Q: The target is a GCN5-related N-acetyltransferase from Eubacteriales: MLQFKWAKSSDSERICQIIRVSFQKQAEELGITPEKYPNFVAFETAERVQSRMNQGDKAIMLFLKDKPIGTISYSVDKESWKGTIKRLAVIPEYRGNGYGQLLTNYAEGALKEHPVTCIELSIVAQFKGLKEYYQSLGYAVRESKRFATLPFEVLFMEKKIKGEMSGNTKFL

The starting design is a 65-residue minibinder: DLIEIIREAFFTGPRREVKRILEEIKRRTSDPAFLDFLEFLLFLLFFGQGFDIDDLIDRYRRRRR

Folding the sequences together gives this model.
């Protein structure tokens, strides 16, 4: 029995643990450590999860029965009406069951309740499987960028939303 | 001091206000290393690294030495 739940402040530690275990392999493949890159997603903390929620992020948890097995977060920029998806994580033992897609679909559905014009995300560019995964969901590469502070290239992807219908935005 | 303006923005403002301040500073500088730092902060602001602004400022200053 799968259940989606909106996260509360009391869920910050559970979300942190899901994120840490889910991104551990990425950190290993990149050869990075918390001493050098403490802000990388694999080195998440409950305090950072709480901080993002305080800044307006929404977090969604996926439970299988009573066990939290995945999470995703999103935000809306109400000046540009761009949605952002971030922190998609599924505990490794539950991967390969489509739960990542379910989480992404849920977050997209929530974003589409806003007058968003596109949904954006970013990934580590060298993980081509992630690129292909998001392309299969309708995301297209927009840009790649290398920041001086990161040992990897970031790939920005976006999915345009047809909510730009003119003349019918008075509910927006 | 632009760094202090950035630090205060992260302590006081919602994401929207921090974005506005960063983009204004970005428009007024031509220093490539500082532009890279500003774009990195904008990336983190929206794409989701929880971060300590003092740590990031310290890292930026060490790279400038």
């Amino acid at each position: 029995m799968l259940q989606f739940k909106w996260a509360k402040s009391s869920d910050s530690e559970r979300i942190c643990q899901i994120i840490r275990v889910s991104f551990q392999k990425q950190a290993e493949e990149l050869g990075i450590t918390p001493e050098k890159y403490p802000n990388f997603v694999a080195f998440e903390t409950a305090e950072r999860v709480q901080s993002r929620m305080n800044q307006g992020d929404k977090a969604i948890m996926l439970f299988l029965k009573d066990k939290p097995i995945g999470t995703i977060s999103y935000s809306v920029d109400k000046e540009s009406w761009k949605g952002t998806i971030k922190r998609l994580a599924v505990i490794p033992e539950y991967r390969g069951n489509g739960y990542g897609q379910l989480l992404t679909n849920y977050a997209e559905g929530a974003l589409k309740e806003h007058p968003v014009t596109c949904i954006e995300l970013s990934i580590v560019a060298q993980f081509k499987g992630l690129k292909e995964y998001y392309q299969s969901l309708g995301y297209a590469v927009r840009e790649s960028k290398r920041f001086a502070t990161l040992p990897f290239e970031v790939l920005f992807m976006e999915k345009k939303i047809k909510g730009e219908m003119s003349g019918n935005t008075k509910f927006l | 001091d632009l760094i202090e303006i950035i630090r205060e923005a992260f302590f006081t403002g919602p994401r929207r206000e921090v974005k506005r301040i960063l983009e204004e500073i970005k428009r007024r500088t031509s220093d490539p290393a500082f532009l890279d730092f500003l774009e990195f902060l904008l990336f983190l602001l929206f794409f989701g690294q929880g971060f300590d602004i003092d740590d990031l400022i310290d890292r930026y200053r060490r790279r400038r030495r």

Where do they meet?

A: Mostly on the target's strands and loops. On binder helix 3, Phe40 and Phe43 cover a hydrophobic patch around target Phe147, with Phe47 on the neighboring strands. Helix 2 faces a polar region that includes target Asp57, Asp77 and Glu79. All structures and changes in binding here are predictions, not measurements.

Q: What happens with binder Phe40 to Met and Arg63 to Lys?

A: The design ranks worse than the parent sequence, meaning the best design so far. Phe40 rests against target Phe147, Thr149 and Leu150, whereas Arg63 on helix 4 only grazes that loop. Losing the ring is the likelier cause, but the variant cannot be placed reliably on the target.

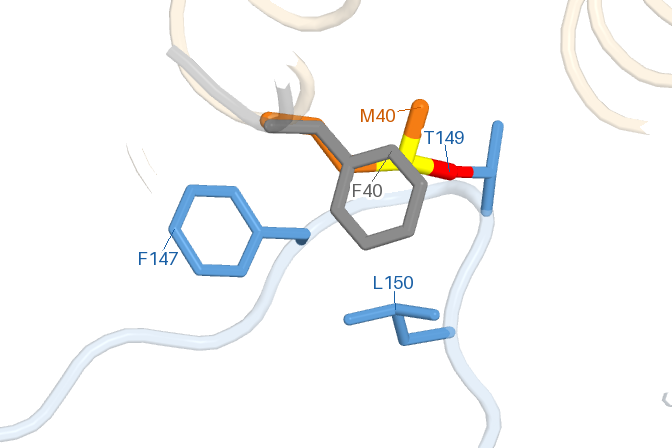
Binder Phe40 to Met, with the old side chain gray, the new one orange, and target Phe147, Thr149 and Leu150 blue. In every panel, a dashed line is a polar contact in that particular model; only those that persist from model to model count as bonds in the text.

Q: And Arg16 to Lys with Glu39 to Asp?

A: It ranks about the same, so the parent sequence stays. On helix 2, Lys16 loses the arginine's salt bridge to target Glu79, which suggests that bridge is dispensable. On helix 3, the shorter Asp39 still pairs with target Lys145.

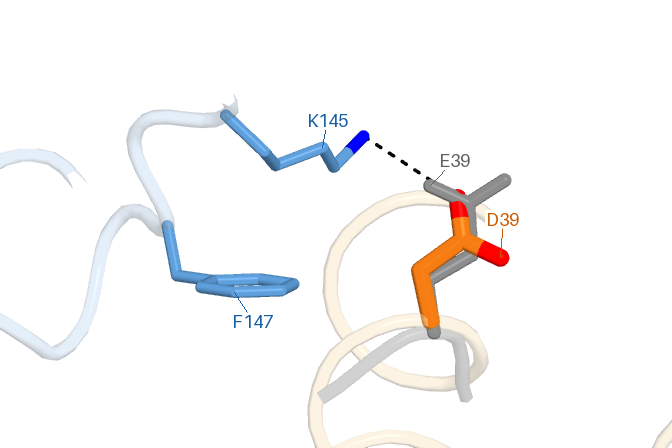
Binder Glu39 to Asp beside target Lys145 and Phe147.

Q: What about Phe40 to Leu and Arg59 to Tyr?

A: This design underperforms by a wide margin in silico. It gives up the Phe40 ring and the helix 4 arginine that hydrogen-bonds to the backbone of target Lys36 and touches target Pro38. With no dependable model of the complex, the two effects cannot be separated.

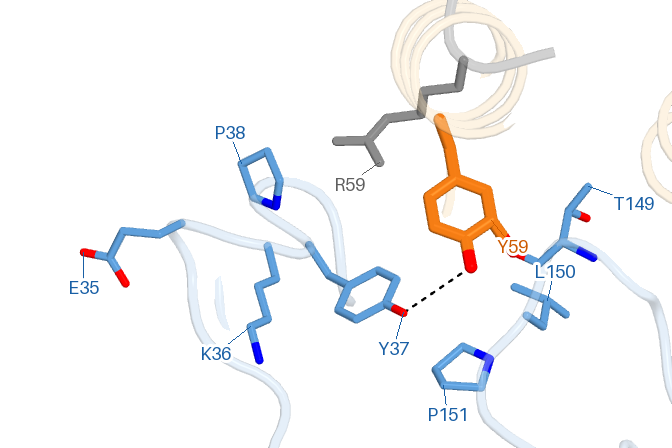
Binder Arg59 to Tyr near target Lys36, Pro38 and Leu150.

Q: How do Gly50 to His and Leu56 to Met fare?

A: They rank level with the parent sequence and are not kept. In the binder's loop, Gly50 hardly reaches the target, while His50 touches target Ser51 and makes a backbone hydrogen bond to target Arg48, to no evident benefit. Position 56 on helix 4 only brushes target Asn39 either way.

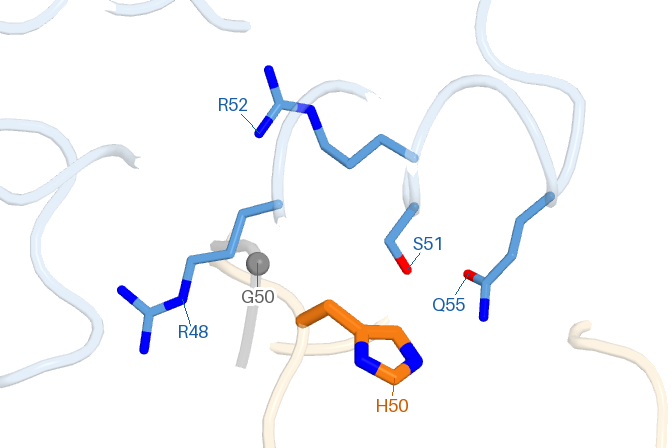
Binder Gly50 to His with target Arg48, Ser51, Arg52 and Gln55.

Q: Glu39 to Trp with Phe46 to His?

A: That ranks worse. Tryptophan cannot replace the Glu39 salt bridge to target Lys145, and histidine puts a more polar ring where Phe46, on helix 3, leans on target Asp77. Either could matter, as the new contacts are uncertain.

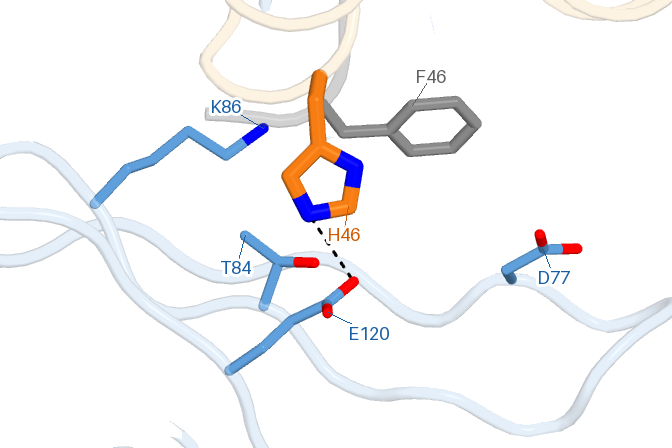
Binder Phe46 to His among target Asp77, Thr84, Lys86 and Glu120.

Q: What comes of Asp36 to Ile and Arg59 to Lys?

A: The pair underperforms in silico. Asp36 on helix 3 hydrogen-bonds to the backbone of target Ala148, which an isoleucine side chain cannot do. Lysine may also fail to reproduce the Arg59 bond to target Lys36, though no reliable arrangement emerges to show it.

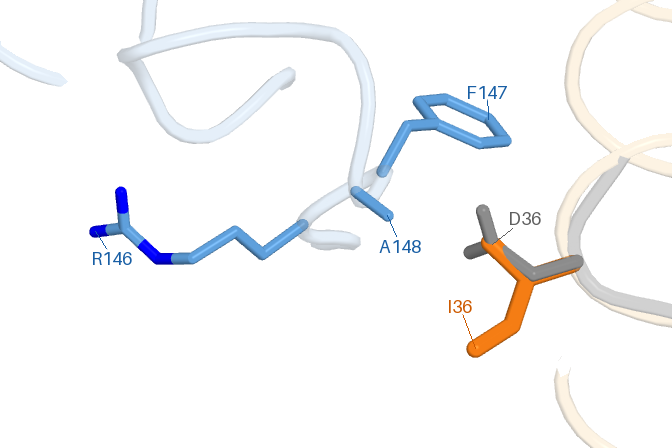
Binder Asp36 to Ile, laid onto the earlier design's pose, by target Arg146, Phe147 and Ala148.

Q: And Arg16 to Gln with Asp36 to Asn?

A: This ranks better and becomes the parent sequence. Gln16 trades the salt bridge with target Glu79 for a hydrogen bond to target Asp77. Asn36 bonds to the target backbone at Arg146 as well as Ala148, plausibly because an amide can donate hydrogen bonds as well as accept them. Either swap could carry the gain.

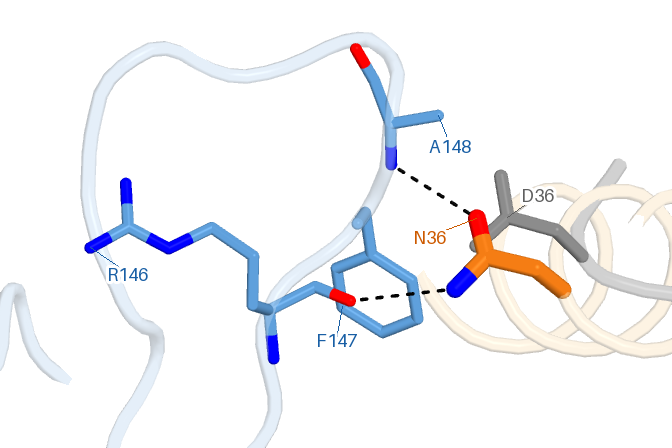
Binder Asp36 to Asn beside target Arg146, Phe147 and Ala148.

Q: What do Phe40 to Gln and Gly48 to Glu do?

A: Together they rank far worse. Glutamine puts a polar group where Phe40 covers target Phe147 and Leu150. Gly48, whose backbone bonds to target Arg87, may give the binder's loop a flexibility that glutamate restricts. Both are inferences, since the binding geometry is unresolved.

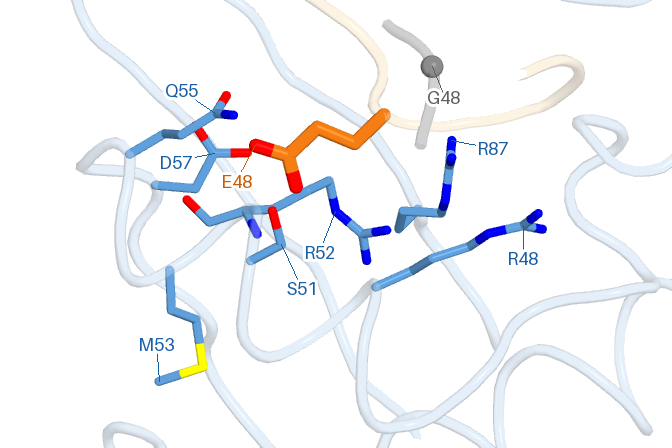
Binder Gly48 to Glu, laid onto the earlier design's pose, near target Arg52, Asp57 and Arg87.

Q: How about Phe47 to Asn and Arg59 to Lys?

A: The ranking is essentially unchanged, and neither is carried forward. Asn47 keeps the backbone bond to target Arg87 but loses the ring's packing against target Thr84, Glu120, Leu121, Ser122 and Phe156. Position 59, already marginal in this parent sequence, loses contact, while binder Arg15 gains a bond to the backbone of target Gln55. The contacts do not readily explain why so much packing can go.

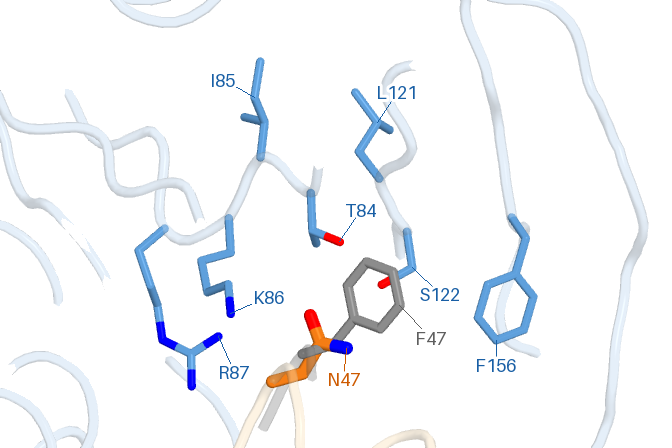
Binder Phe47 to Asn with target Thr84, Arg87, Leu121, Ser122 and Phe156.

Q: Asn36 to Leu together with Phe40 to Leu?

A: The design ranks far below the parent sequence. Leu36 has no amide to bond with the target backbone at Arg146 and Ala148, and Leu40 lacks the flat face that phenylalanine presents to target Phe147. Both holds on that loop may suffer, although the variant's placement is unclear.

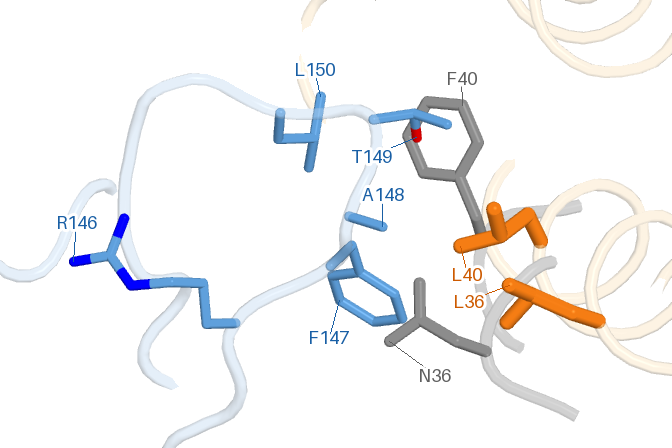
Binder Phe40 to Leu and Asn36 to Leu along target Arg146 through Leu150.

Q: What about Phe11 to Arg and Glu23 to Arg?

A: This design outperforms the parent sequence in silico and replaces it. Glu23 on helix 2 has no lasting target contact, but Arg23 forms salt bridges with target Asp77 and Glu79. Reversing the charge beside two acids is a plausible explanation. Position 11 on helix 1 stays off the interface, though an indirect contribution remains possible.

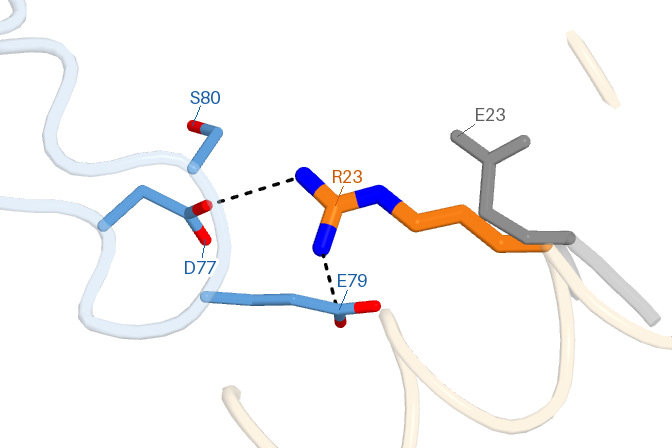
Binder Glu23 to Arg near target Asp77, Glu79 and Ser80.

Q: And Phe40 to Gln with Gln49 to Trp?

A: It ranks far worse. Gln40 still touches target Phe147 but loses Thr149 and Leu150, and the hydrogen bonds from binder Gln16 and Asn36 disappear. In the loop, Trp49 exchanges a bond to the backbone of target Asn39 for one to target Ser122, and nestles against target Val41, Ile123, Phe152 and Val154. That new packing either fails to compensate or itself disturbs the fit.

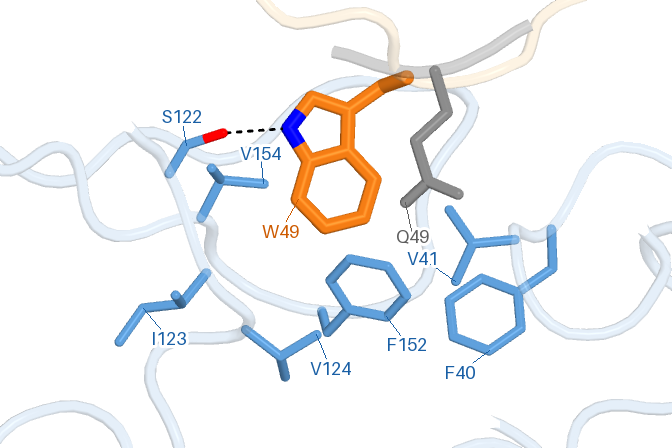
Binder Gln49 to Trp, with the old binder laid onto the new pose, among target Val41, Ser122, Ile123, Phe152 and Val154.

Q: What follows from Asn36 to Glu and Gly50 to Asp?

A: The design underperforms heavily in silico. Glutamate cannot donate hydrogen bonds as Asn36 may to the target backbone at Arg146 and Ala148. Aspartate adds charge and stiffness where Gly50 skims target Asn39 and Arg48. The modelled complex is too uncertain to say which matters more.

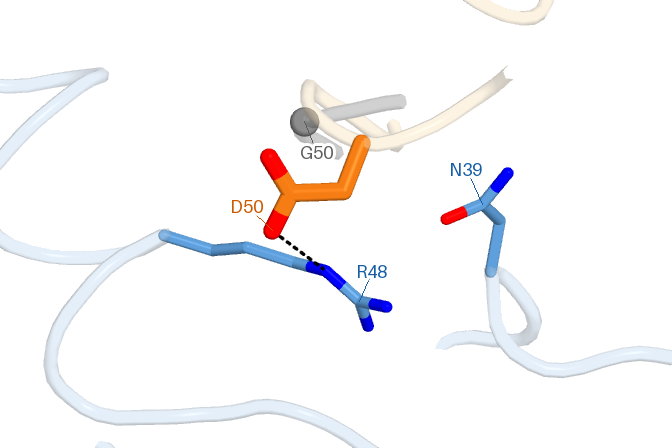
Binder Gly50 to Asp beside target Asn39 and Arg48.

Q: Arg15 to Gln and Phe46 to Ser?

A: They rank about even with the parent sequence, which stands. Gln15 on helix 2 still touches target Gln55 and loses the salt bridge to target Asp57, but it also removes a positive charge near target Lys86, so the effects may cancel. Ser46 loses the ring's contact with target Asp77 yet keeps the backbone bond to Lys86, suggesting that ring is optional.

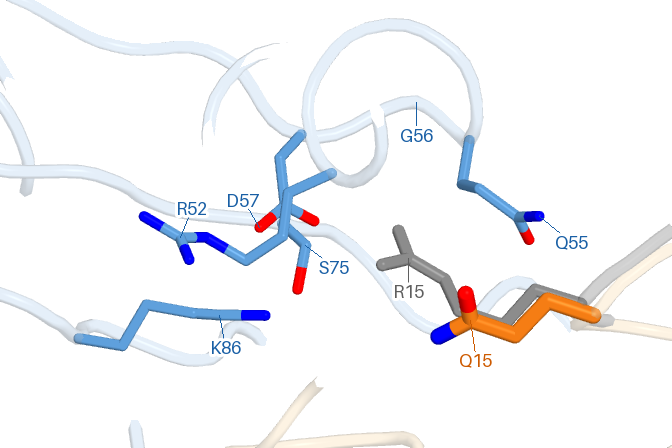
Binder Arg15 to Gln with target Gln55, Asp57, Ser75 and Lys86.

Q: How does Phe47 to Leu with Gln49 to Arg compare?

A: It ranks worse. Leu47 retains only the backbone bond to target Arg87, while binder Phe46 takes over part of the vacated surface. Arg49 keeps the bond to target Asn39 and adds packing there, but brings its charge close to target Arg87. Since an earlier design tolerates Asn47, that repulsion is a reasonable suspect, though unproven.

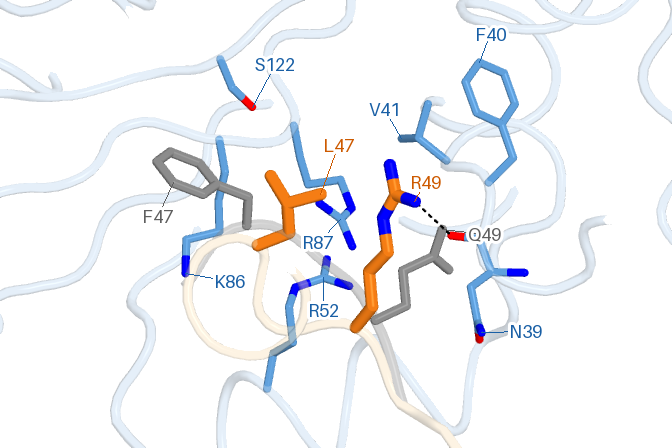
Binder Phe47 to Leu and Gln49 to Arg near target Asn39, Phe40, Arg87 and Ser122.

Q: What about Phe43 to Tyr and Phe46 to Thr?

A: This ranks far better, and both swaps enter the parent sequence. Tyr43 keeps the contacts with target Phe147, Val154 and Phe156 and also reaches Leu150. Thr46 preserves the backbone bond to target Lys86 and sits against target Thr84 instead of Asp77. On helix 2, Gln16 gains a bond to the backbone of target Lys78, and Arg20 meets target Glu79. A longer aromatic and a smaller neighbor may seat both helices better, but neither swap is tested alone.

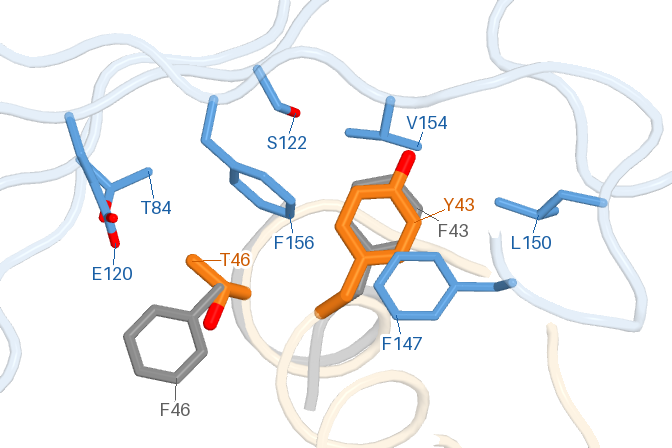
Binder Phe43 to Tyr and Phe46 to Thr with target Thr84, Phe147, Leu150, Val154 and Phe156.

Q: And Ile3 to Val with Gly50 to Asp?

A: The pair underperforms in silico. Position 3 on helix 1 stays clear of the target. Asp50 keeps the backbone bond to target Asn39 and adds a salt bridge to target Arg48, but binder Gln49 loses its bond to the backbone of target Phe40, and Gln16 its packing on target Asp77. A strained loop or a looser binder core may outweigh the new bridge.

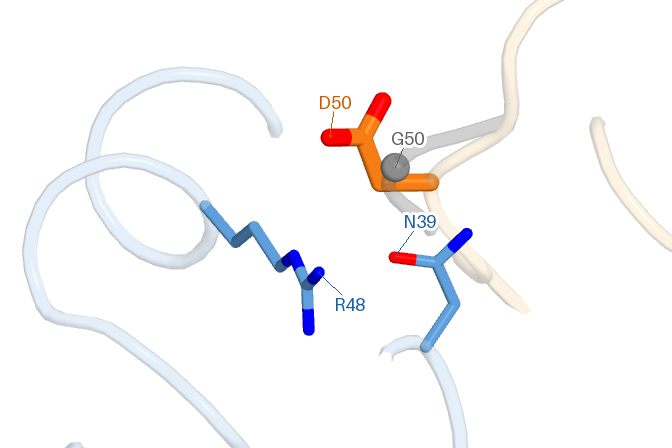
Binder Gly50 to Asp with target Asn39 and Arg48.

Q: Which design is best overall?

A: The one combining Phe11 to Arg, Arg16 to Gln, Glu23 to Arg, Asp36 to Asn, Phe43 to Tyr and Phe46 to Thr. It ranks far better than the start, with a confidently predicted interface: DLIEIIREAFRTGPRQEVKRILREIKRRTSDPAFLNFLEFLLYLLTFGQGFDIDDLIDRYRRRRR

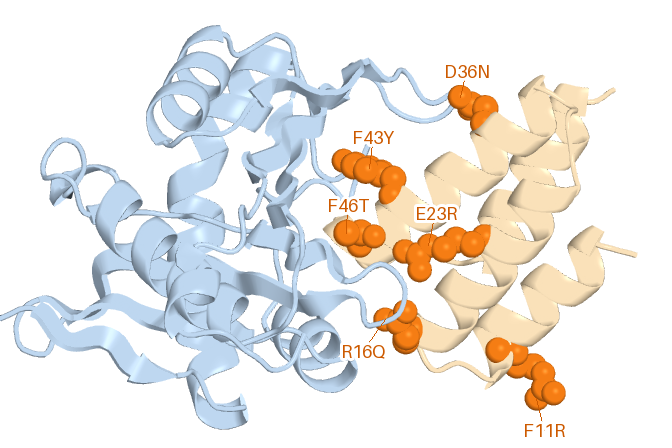
The whole final complex, with the target pale blue, the binder pale orange, and side chains that differ from the start as orange spheres.

Q: So what does this target want from a binder?

A: The predictions favor aromatics on helix 3 against the target's Phe147 and Leu150 patch: Phe40, and Tyr43 accompanied by the small Thr46. Every design replacing binder Phe40 ranks worse or far worse, though each carries a second swap. Phe47 seems less essential than its packing suggests.

Around that core, they favor an amide at binder position 36 for the target backbone, an acid at 39 for target Lys145, and Gln16 with the basic Lys19 and Arg23 facing target Asp77 and Glu79.

With the same caution about paired swaps, they disfavor aliphatic residues or glutamate at binder position 36, acids in place of loop Gly48 or Gly50, and tryptophan or arginine at 49. Extra side-chain contacts from that loop bring no predicted gain in these designs, so its glycines and polar Gln49 remain the favored choice.